The target is hydroxymethylpyrimidine kinase from Verrucomicrobiae bacterium.

Target sequence: MSSSPSLPVALTIAGSDSSSGAGMQADLKTFAAHGVYGLCAVTSVVAEIPGRVVAWEPVDPTLLGQQLNTVASGFPIAAAKTGMLATPELVGETCDFLWKQRGAFPVVVDPVMVASSGDRLLVEEAIAGYRELLLPMAAVATPNLAEAAVLLDLPIEAVASMDQGRAAQEFSDRYRCPVLIKGGHWQQGDEAIDLLWDGVSEHHFTAKRMIGVDTHGTGCTLSAAIAAGLALGTPLVEAVGAAKQYITGAIRQAYLWGAPEGTGAIRALNHFPEGVGCDA

Starting sequence of the 68-residue minibinder: SRSYREALKALLALMSLYARFAKRYKKNPKSDEEKKENEEFLEFFKERIRELSEDIRERYRDRDDDDD

Backbone model:
């Protein structure tokens, strides 16, 4: 078990995205871009490209447990990130593993539970596992506005009209974890605002928004970048700031296939952007 | 805006998840250390169920068909 550490190690517990723009594939690329050795435990296999999901299957919960225990027995995990967990049983397996590892490393919980359409992706049993088991173990949770609405038991329009700092404090009080609420509302301007409540104070992180551009996997990549920073020993606030700079570069330098105005165009994050991470 | 019926469904979902996990632990032989860790996790899990049940009871004192 003891070895000469040359790279810190991070674990992603997430689904497989065949297009590699999200899921554990994106997380592994993000870890690599940060000089962190990435491990994964796959929760589901999804046949998808940006904008289209064709098919998916959850992994057997026993096999998820085996993946988790096997990599933990061989590597000194310094941080973990959870992505899409798919089913109540897989949420349970993840929580069992993380609870038994509690205190060993920080966990970034990306509560993937709402599609971009607003539809819930998870049944109530899975959401209950997030509320009662997973979120209380989080070093930080990274919901978007829709996910925060689900977890606060409010209609999304009520959360959208709340003060974002108050919403973050209520979230953190309920779930006993720091929270980064992504994509806060604004009326004018070209900036996106994410708000971190670290348990003591608010921190605002802004980035220029490219109007009319949504890039698949931004949420997965942001949470993985935070976990990479934590694995490197970076304090939470600074890890979030560095992650925001990284994702901004990944979006700005995104790859494009096909005609930009066509419905068949594919845009993908550049997980290895040039000149990012030097501004700190 | 969560009705009492929806809150009770969430509690029952958590209890269902607990039962599935307790059953899995009983079927798999474990070392004494693993058994102790499993028991501690199940106790943590049960405490979360108890706390949710108490929160629902306090927040939703009306009959189960009201959203108030």
């Amino acid at each position: 078990m003891s070895s000469s550490p040359s790279l810190p190690v991070a674990l992603t517990i997430a689904g497989s995205d065949s297009s590699s723009g999200a899921g554990m594939q994106a997380d592994l690329k993000t870890f690599a871009a940060h000089g962190v050795y990435g491990l994964c435990a796959v929760t589901s296999v999804v046949a998808e490209i940006p904008g289209r999901v064709v098919a998916w299957e959850p992994v057997d919960p026993t096999l998820l447990g085996q993946q988790l225990n096997t990599v933990a027995s061989g590597f000194p995990i310094a941080a973990a990130k959870t992505g899409m967990l798919a089913t109540p049983e897989l949420v349970g397996e993840t929580c069992d593993f993380l609870w038994k590892q509690r205190g060993a490393f920080p966990v970034v919980v990306d509560p993937v539970m709402v599609a971009s359409s607003g539809d819930r992706l998870l049944v109530e049993e899975a959401i209950a596992g997030y509320r009662e088991l997973l979120l209380p173990m989080a070093a930080v949770a990274t919901p978007n506005l829709a996910e925060a609405a689900v977890l606060l038991d409010l209609p999304i329009e009520a959360v959208a009209s709340m003060d974002q700092g108050r919403a973050a404090q209520e979230f953190s009080d309920r779930y006993r974890c720091p929270v980064l609420i992504k994509g806060g509302h604004w009326q004018q301007g070209d900036e996106a605002i994410d708000l971190l409540w670290d348990g003591v104070s608010e921190h605002h992180f802004t980035a220029k928004r490219m109007i009319g551009v949504d890039t698949h996997g931004t949420g997965c990549t942001l949470s993985a970048a935070i976990a990479a920073g934590l694995a490197l020993g970076t304090p939470l606030v600074e890890a979030v700031g560095a992650a925001k700079q990284y994702i901004t570069g990944a979006i700005r330098q995104a790859y494009l296939w096909g005609a930009p105005e066509g419905t068949g165009a594919i845009r993908a994050l550049n997980h290895f952007p040039e000149g990012v991470g030097c501004d700190a | 805006s969560r009705s009492y019926r929806e809150a009770l469904k969430a509690l029952l979902a958590l209890m269902s998840l607990y039962a599935r996990f307790a059953k899995r632990y009983k079927k798999n032989p474990k070392s004494d250390e693993e058994k102790k860790e499993n028991e501690e996790f199940l106790e943590f899990f049960k405490e979360r169920i108890r706390e949710l049940s108490e929160d629902i009871r306090e927040r939703y004192r009306d009959r189960d068909d009201d959203d108030d």

All structures here come from a model, and their effects on binding are computed, not measured.

## Ala7Glu

Ala7, in the binder's first helix, has no lasting contact with the target. True or false: Ala7Glu is predicted to weaken binding?

False; predicted binding barely shifts. Glutamate makes no lasting contact either, so the position probably lies outside the interface. The starting design remains the parent, the best design so far and the one on which the next mutant is built.

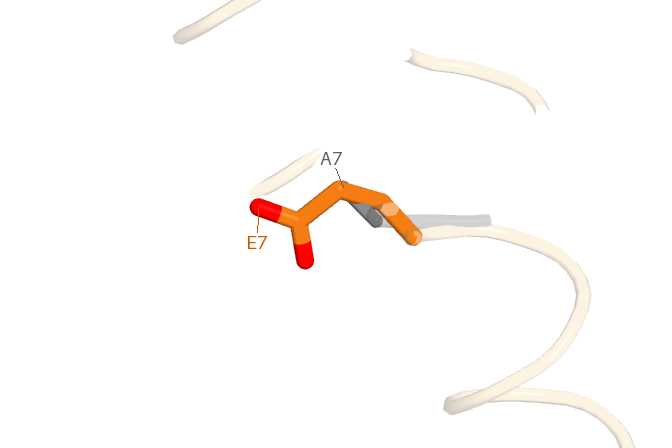
Ala7Glu, with no target residue near enough to draw; close-ups show the old side chain in gray, the new one in orange and target residues in blue. These views use one predicted model apiece and draw its polar contacts as dashes; only those that persist from model to model count as bonds in the text.

## Phe41Val

Phe41, in the binder's second helix, rests against the target's Cys95, Asp96 and Trp99. Is the Phe41Val mutant predicted to bind less well than the parent?

Yes, weaker binding is predicted. Valine touches Trp99 and Lys100 but misses Cys95 and Asp96, and the binder's Arg48 loses its packing against target Glu132. A short, branched side chain probably cannot fill the space the ring occupied. Phe41 stays.

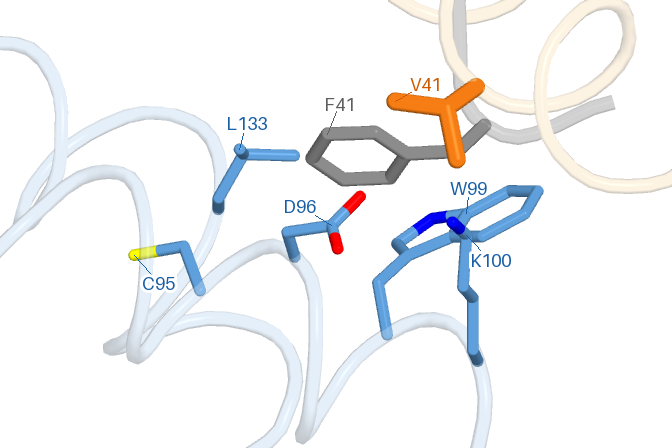
Phe41Val beside target Cys95, Asp96, Trp99 and Lys100.

## Phe21Met

The binder's Phe21, in the first helix, lies across target Gly92, Glu93 and Asp96. Which word fits the predicted binding of Phe21Met: stronger or weaker?

Stronger. Methionine itself touches only Gly92, but the binder's Ser16 now meets and hydrogen-bonds to target Glu125, and its Arg20 settles against Pro88. Binder Arg48 loses its packing with Glu132. The flexible side chain may let the helix sit better while still covering the glycine. This mutant becomes the parent.

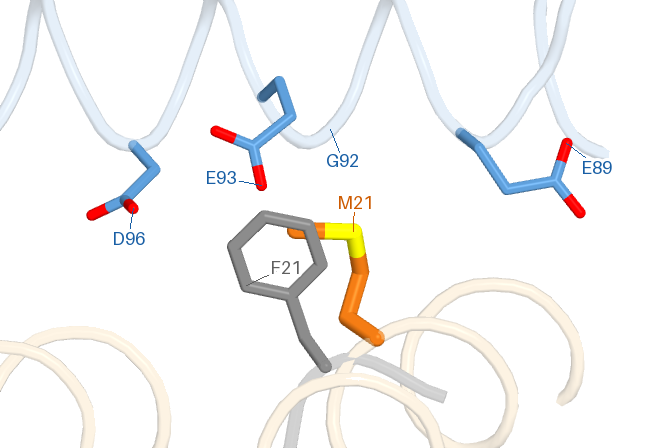
Phe21Met near target Gly92, Glu93 and Asp96.

## Phe41Asp

In this parent, binder Phe41 still contacts target Cys95, Asp96 and Trp99. Is Phe41Asp predicted to be affinity-enhancing, affinity-reducing or neutral?

It is predicted to be affinity-reducing, by a large margin, and the model cannot place the binder reliably. Aspartate would put a negative charge on a largely nonpolar patch, next to the target's own Asp96. Together with the valine result, this suggests that the site needs hydrophobic bulk. The change is dropped.

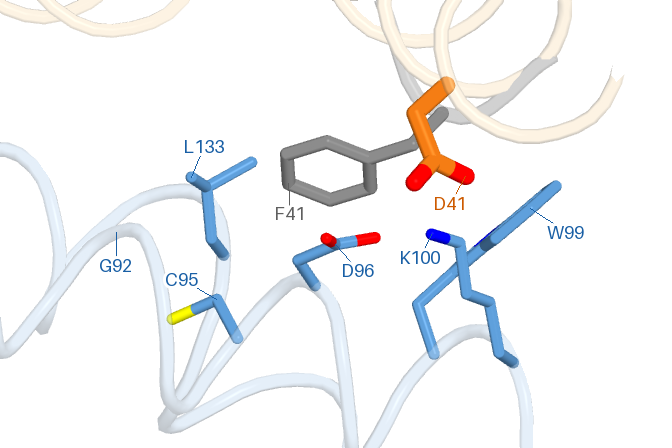
Phe41Asp laid onto the parent's pose, near target Cys95, Asp96 and Trp99.

## Arg24Lys

Arg24, in the binder's first helix, touches target Pro61 and forms a salt bridge with Glu93. True or false: Arg24Lys is predicted to make a weaker binder?

True, it is predicted to be weaker. Lysine lies against Glu93 and pairs with both Glu93 and Asp96, but leaves Pro61. Keeping the charge is apparently not enough, and arginine's longer reach and flat tip may fit this surface better. Arg24 is retained.

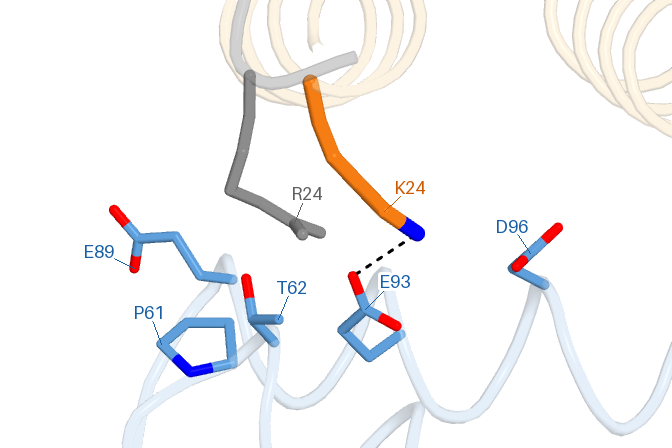
Arg24Lys among target Pro61, Glu93 and Asp96.

## Leu14Met

The binder's Leu14, also in the first helix, sits against target Ala128 and Glu132. Should Leu14Met be expected to bind less well than the parent?

Yes, it is expected to bind more weakly. Methionine keeps those partners and also reaches Leu133, while binder Arg20 comes off target Pro88. The contacts give no clear explanation, though leucine's firmer shape may hold the helix better. The parent is unchanged.

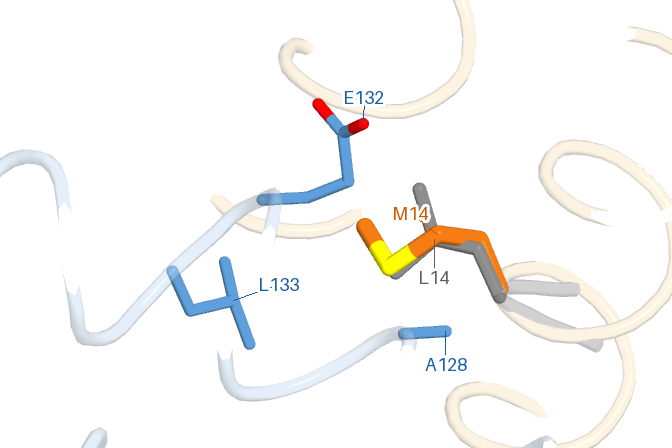
Leu14Met next to target Ala128, Glu132 and Leu133.

## Ala13Ser, Met21Phe and Glu37Ser

In the binder's first helix, Ala13 touches target Glu124 and Glu125, and Met21 touches Gly92. In the second, Glu37 lies against target Lys100. With Ala13Ser, Met21Phe and Glu37Ser together, is predicted binding stronger or weaker?

Stronger, and the binder shifts its position. Ser13 contacts Glu125, the restored Phe21 covers Gly92, Glu93 and Asp96, and Ser37 makes a backbone hydrogen bond with Trp99.

Elsewhere, binder Glu40 forms a salt bridge with target Arg102, and binder Arg48 regains its packing with Glu132. The Ser16–Glu125 and Arg20–Pro88 contacts that came with Met21 disappear, and binder Glu6 comes near the like-charged target Glu124. No single change can take the credit, and the best residue at position 21 may depend on its surroundings. All three changes are carried forward.

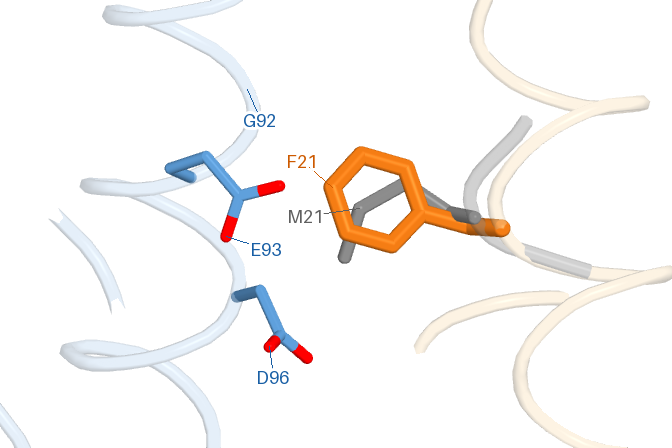
Met21Phe by target Gly92, Glu93 and Asp96, with the old binder laid onto the new pose.

## Leu52Tyr

Leu52, in the binder's second helix, only grazes target Glu132. How would one class the predicted effect of Leu52Tyr on affinity: enhancing, reducing or neutral?

Enhancing. Tyrosine lies against both Ala128 and Glu132. The binder's Ala10 now meets target Glu124, its Arg59 rests against Asp153, and its Glu6 no longer crowds the charge of Glu124. In exchange, binder Leu14 leaves Glu132 and Arg48 loses a hydrogen bond to that residue's backbone.

The larger ring probably closes a gap that leucine left, with a hydroxyl that tolerates the charged surroundings. Tyr52 joins the parent.

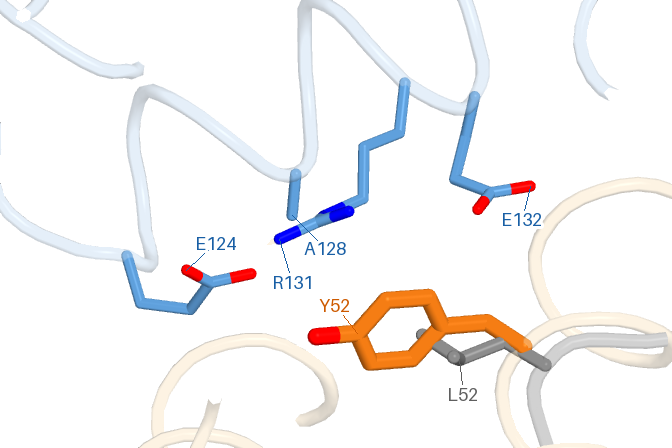
Leu52Tyr near target Glu124, Ala128, Arg131 and Glu132.

## Arg2His, Leu17Phe and Glu34Asp

Arg2, in the binder's opening loop, forms salt bridges with target Glu124 and Asp153, while touching Arg131 and lying near Arg174. Binder Leu17 contacts Pro88 and Glu89, and binder Glu34 contacts Lys100. True or false: Arg2His, Leu17Phe and Glu34Asp together weaken predicted binding?

True, and the predicted loss is large. Neither His2 nor Asp34 holds on to the target, while Phe17 touches Pro88, Gly92 and Gly129. The binder's Glu6 and Ala10 leave Glu124, and its Phe21 leaves Glu93, although Leu14 and Arg48 recover their lost contacts with Glu132.

Histidine is shorter than arginine and mostly uncharged, so the missing salt bridges are a plausible cause. The bulkier Phe17 or shorter Asp34 could also contribute. None of the changes is kept.

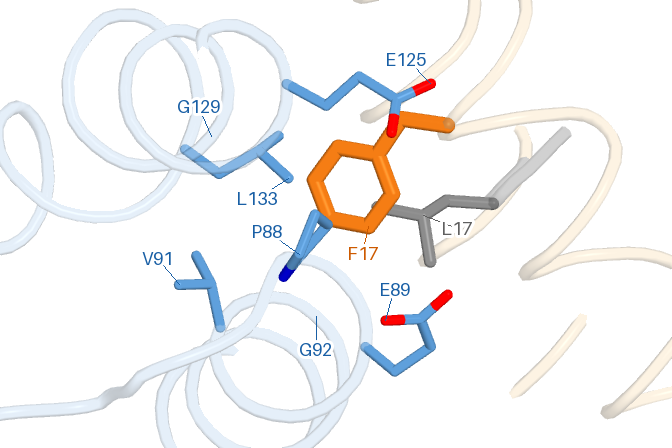
Leu17Phe among target Pro88, Glu89, Gly92 and Gly129.

## Phe44Met

The binder's Phe44, in the second helix, nestles against target Trp99, Leu133 and Pro136. Is poorer binding expected from Phe44Met than from the parent?

Yes, poorer binding is expected. Methionine keeps Trp99 and Leu133 but not Pro136. Binder Leu17 trades Pro88 for Gly92, Glu34 leaves Lys100, and Glu51 approaches the like-charged target Glu132, though Arg48 regains its hydrogen bond there. A broad ring probably covers this hydrophobic patch better than a slender chain. Phe44 stays.

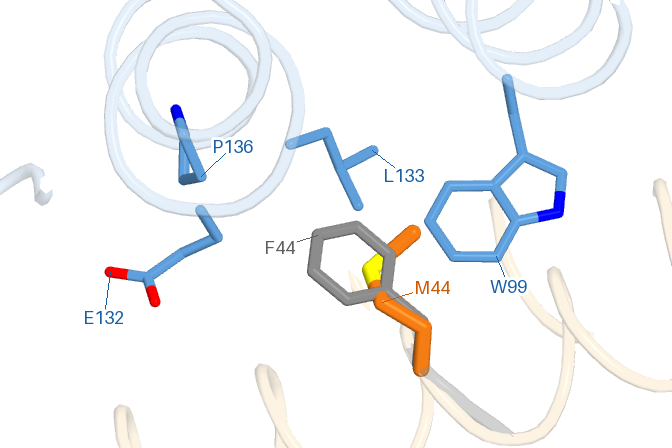
Phe44Met beside target Trp99, Leu133 and Pro136.

## Glu6Asn

Glu6, early in the binder's first helix, touches target Glu124. Is stronger or weaker the better word for the computed binding of Glu6Asn?

Weaker, even though the change removes a negative charge beside another. Asparagine still touches Glu124, but binder Arg2 loses its packing and salt bridge with that residue and moves away from the charge of target Arg131. Glu6 may help position Arg2, and asparagine is also less favorable in a helix. The parent keeps Glu6.

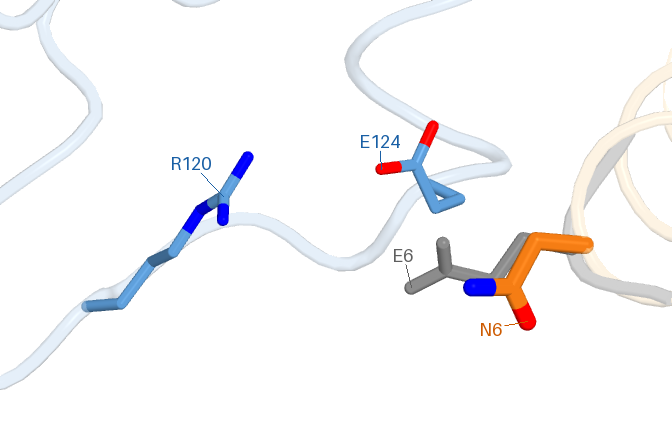
Glu6Asn near target Arg120 and Glu124.

## Ser13Glu, Arg20Pro and Glu40Leu

The binder's Ser13 touches target Glu125, its Arg20 forms a salt bridge with Glu89, and its Glu40 rests on Trp99. Is the mutant with Ser13Glu, Arg20Pro and Glu40Leu predicted to be affinity-enhancing, affinity-reducing or neutral?

It is predicted to be sharply affinity-reducing, and no trustworthy bound arrangement emerges. Proline would remove the salt bridge and probably distort the first helix, while Glu13 would face another glutamate. These effects cannot be separated from each other or from that of Leu40. The mutant is set aside.

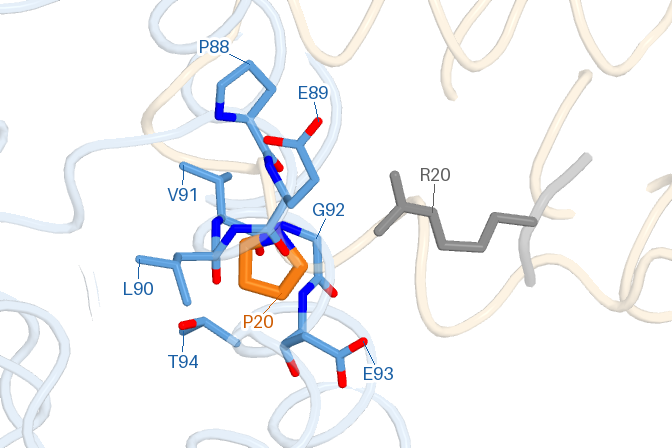
Arg20Pro laid onto the parent's pose, near target Pro88, Glu89 and Gly92.

## Phe21Ala

Binder Phe21 spans target Gly92, Glu93 and Asp96 in the current parent. True or false: Phe21Ala lowers predicted affinity?

True. Alanine makes no lasting contact, and binder Glu34 also comes away from target Lys100. Both methionine and phenylalanine reach Gly92, so the position seems to need a nonpolar side chain long enough to cover the surface that glycine leaves open. Phe21 is retained.

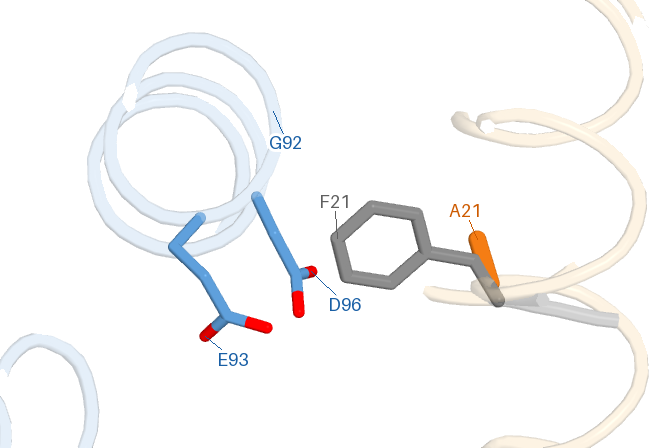
Phe21Ala opposite target Gly92, Glu93 and Asp96.

## Ser13Arg, Phe45Leu and Arg48Ile

Binder Ser13 contacts target Glu125. In the binder's second helix, Phe45 touches Leu133, and Arg48 lies along Glu132 and forms a salt bridge with it. Should Ser13Arg, Phe45Leu and Arg48Ile together be expected to bind less well than the parent?

Yes, far weaker binding is expected, and the model finds no convincing placement. Isoleucine cannot replace the salt bridge, leucine offers less surface than phenylalanine, and arginine may be too bulky at position 13. Any of these could be responsible. The parent stands.

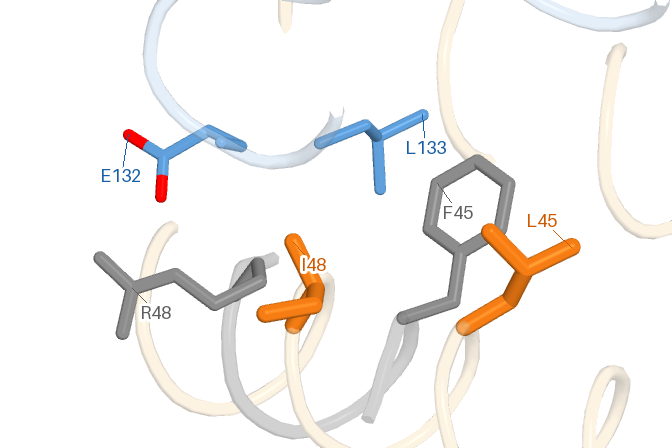
Arg48Ile and Phe45Leu with target Glu132 and Leu133.

## Glu40Gly

Glu40, in the binder's second helix, leans on target Trp99. Which describes the predicted binding of Glu40Gly: stronger or weaker?

Neither; it is about equal. Glycine only brushes Trp99, which suggests that the glutamate side chain adds little, perhaps because binder Phe41 and Phe44 already cover the tryptophan. The change is not adopted.

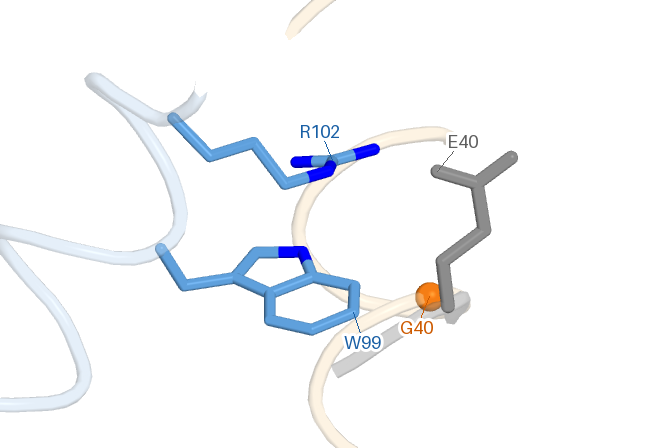
Glu40Gly near target Trp99 and Arg102.

## What the predictions favor

The best design overall is the parent that arose with Leu52Tyr. It differs from the start by Ala13Ser, Glu37Ser and Leu52Tyr, has a confidently modelled interface, and is predicted to bind far better.

Final sequence: SRSYREALKALLSLMSLYARFAKRYKKNPKSDEEKKSNEEFLEFFKERIREYSEDIRERYRDRDDDDD

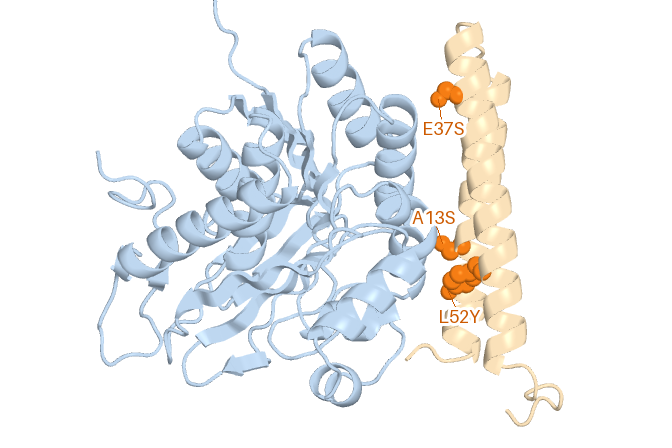
The final complex, with the target in pale blue, the binder in pale orange and the side chains that differ from the start as orange spheres.

The predictions favor large hydrophobic side chains over the target's Cys95, Trp99, Leu133 and Pro136, supplied by binder Phe41 and Phe44 with Phe45 alongside. They also favor phenylalanine or methionine at binder position 21 to cover target Gly92, and Leu14 and Tyr52 against target Ala128, with the tyrosine extending to Glu132.

Around these contacts, the modelled binder meets acidic target residues with arginines: Arg2 with Glu124 and Asp153, Arg20 with Glu89, Arg24 with Glu93, Arg48 with Glu132, and Arg59 with Asp153. Only Arg24 is tested alone, and there arginine is preferred to lysine. Binder Glu6 is worth keeping, possibly as support for Arg2. Ser13 and Ser37 are supported only as part of a combined change, while positions 7 and 40 tolerate the single changes tried.

The predictions argue against a small or acidic residue at binder position 41, alanine at 21, and methionine at 14 or 44. With less certainty, because these come only in combinations, they also discourage proline within the first helix, long charged side chains at 13, and the removal of arginines that form salt bridges.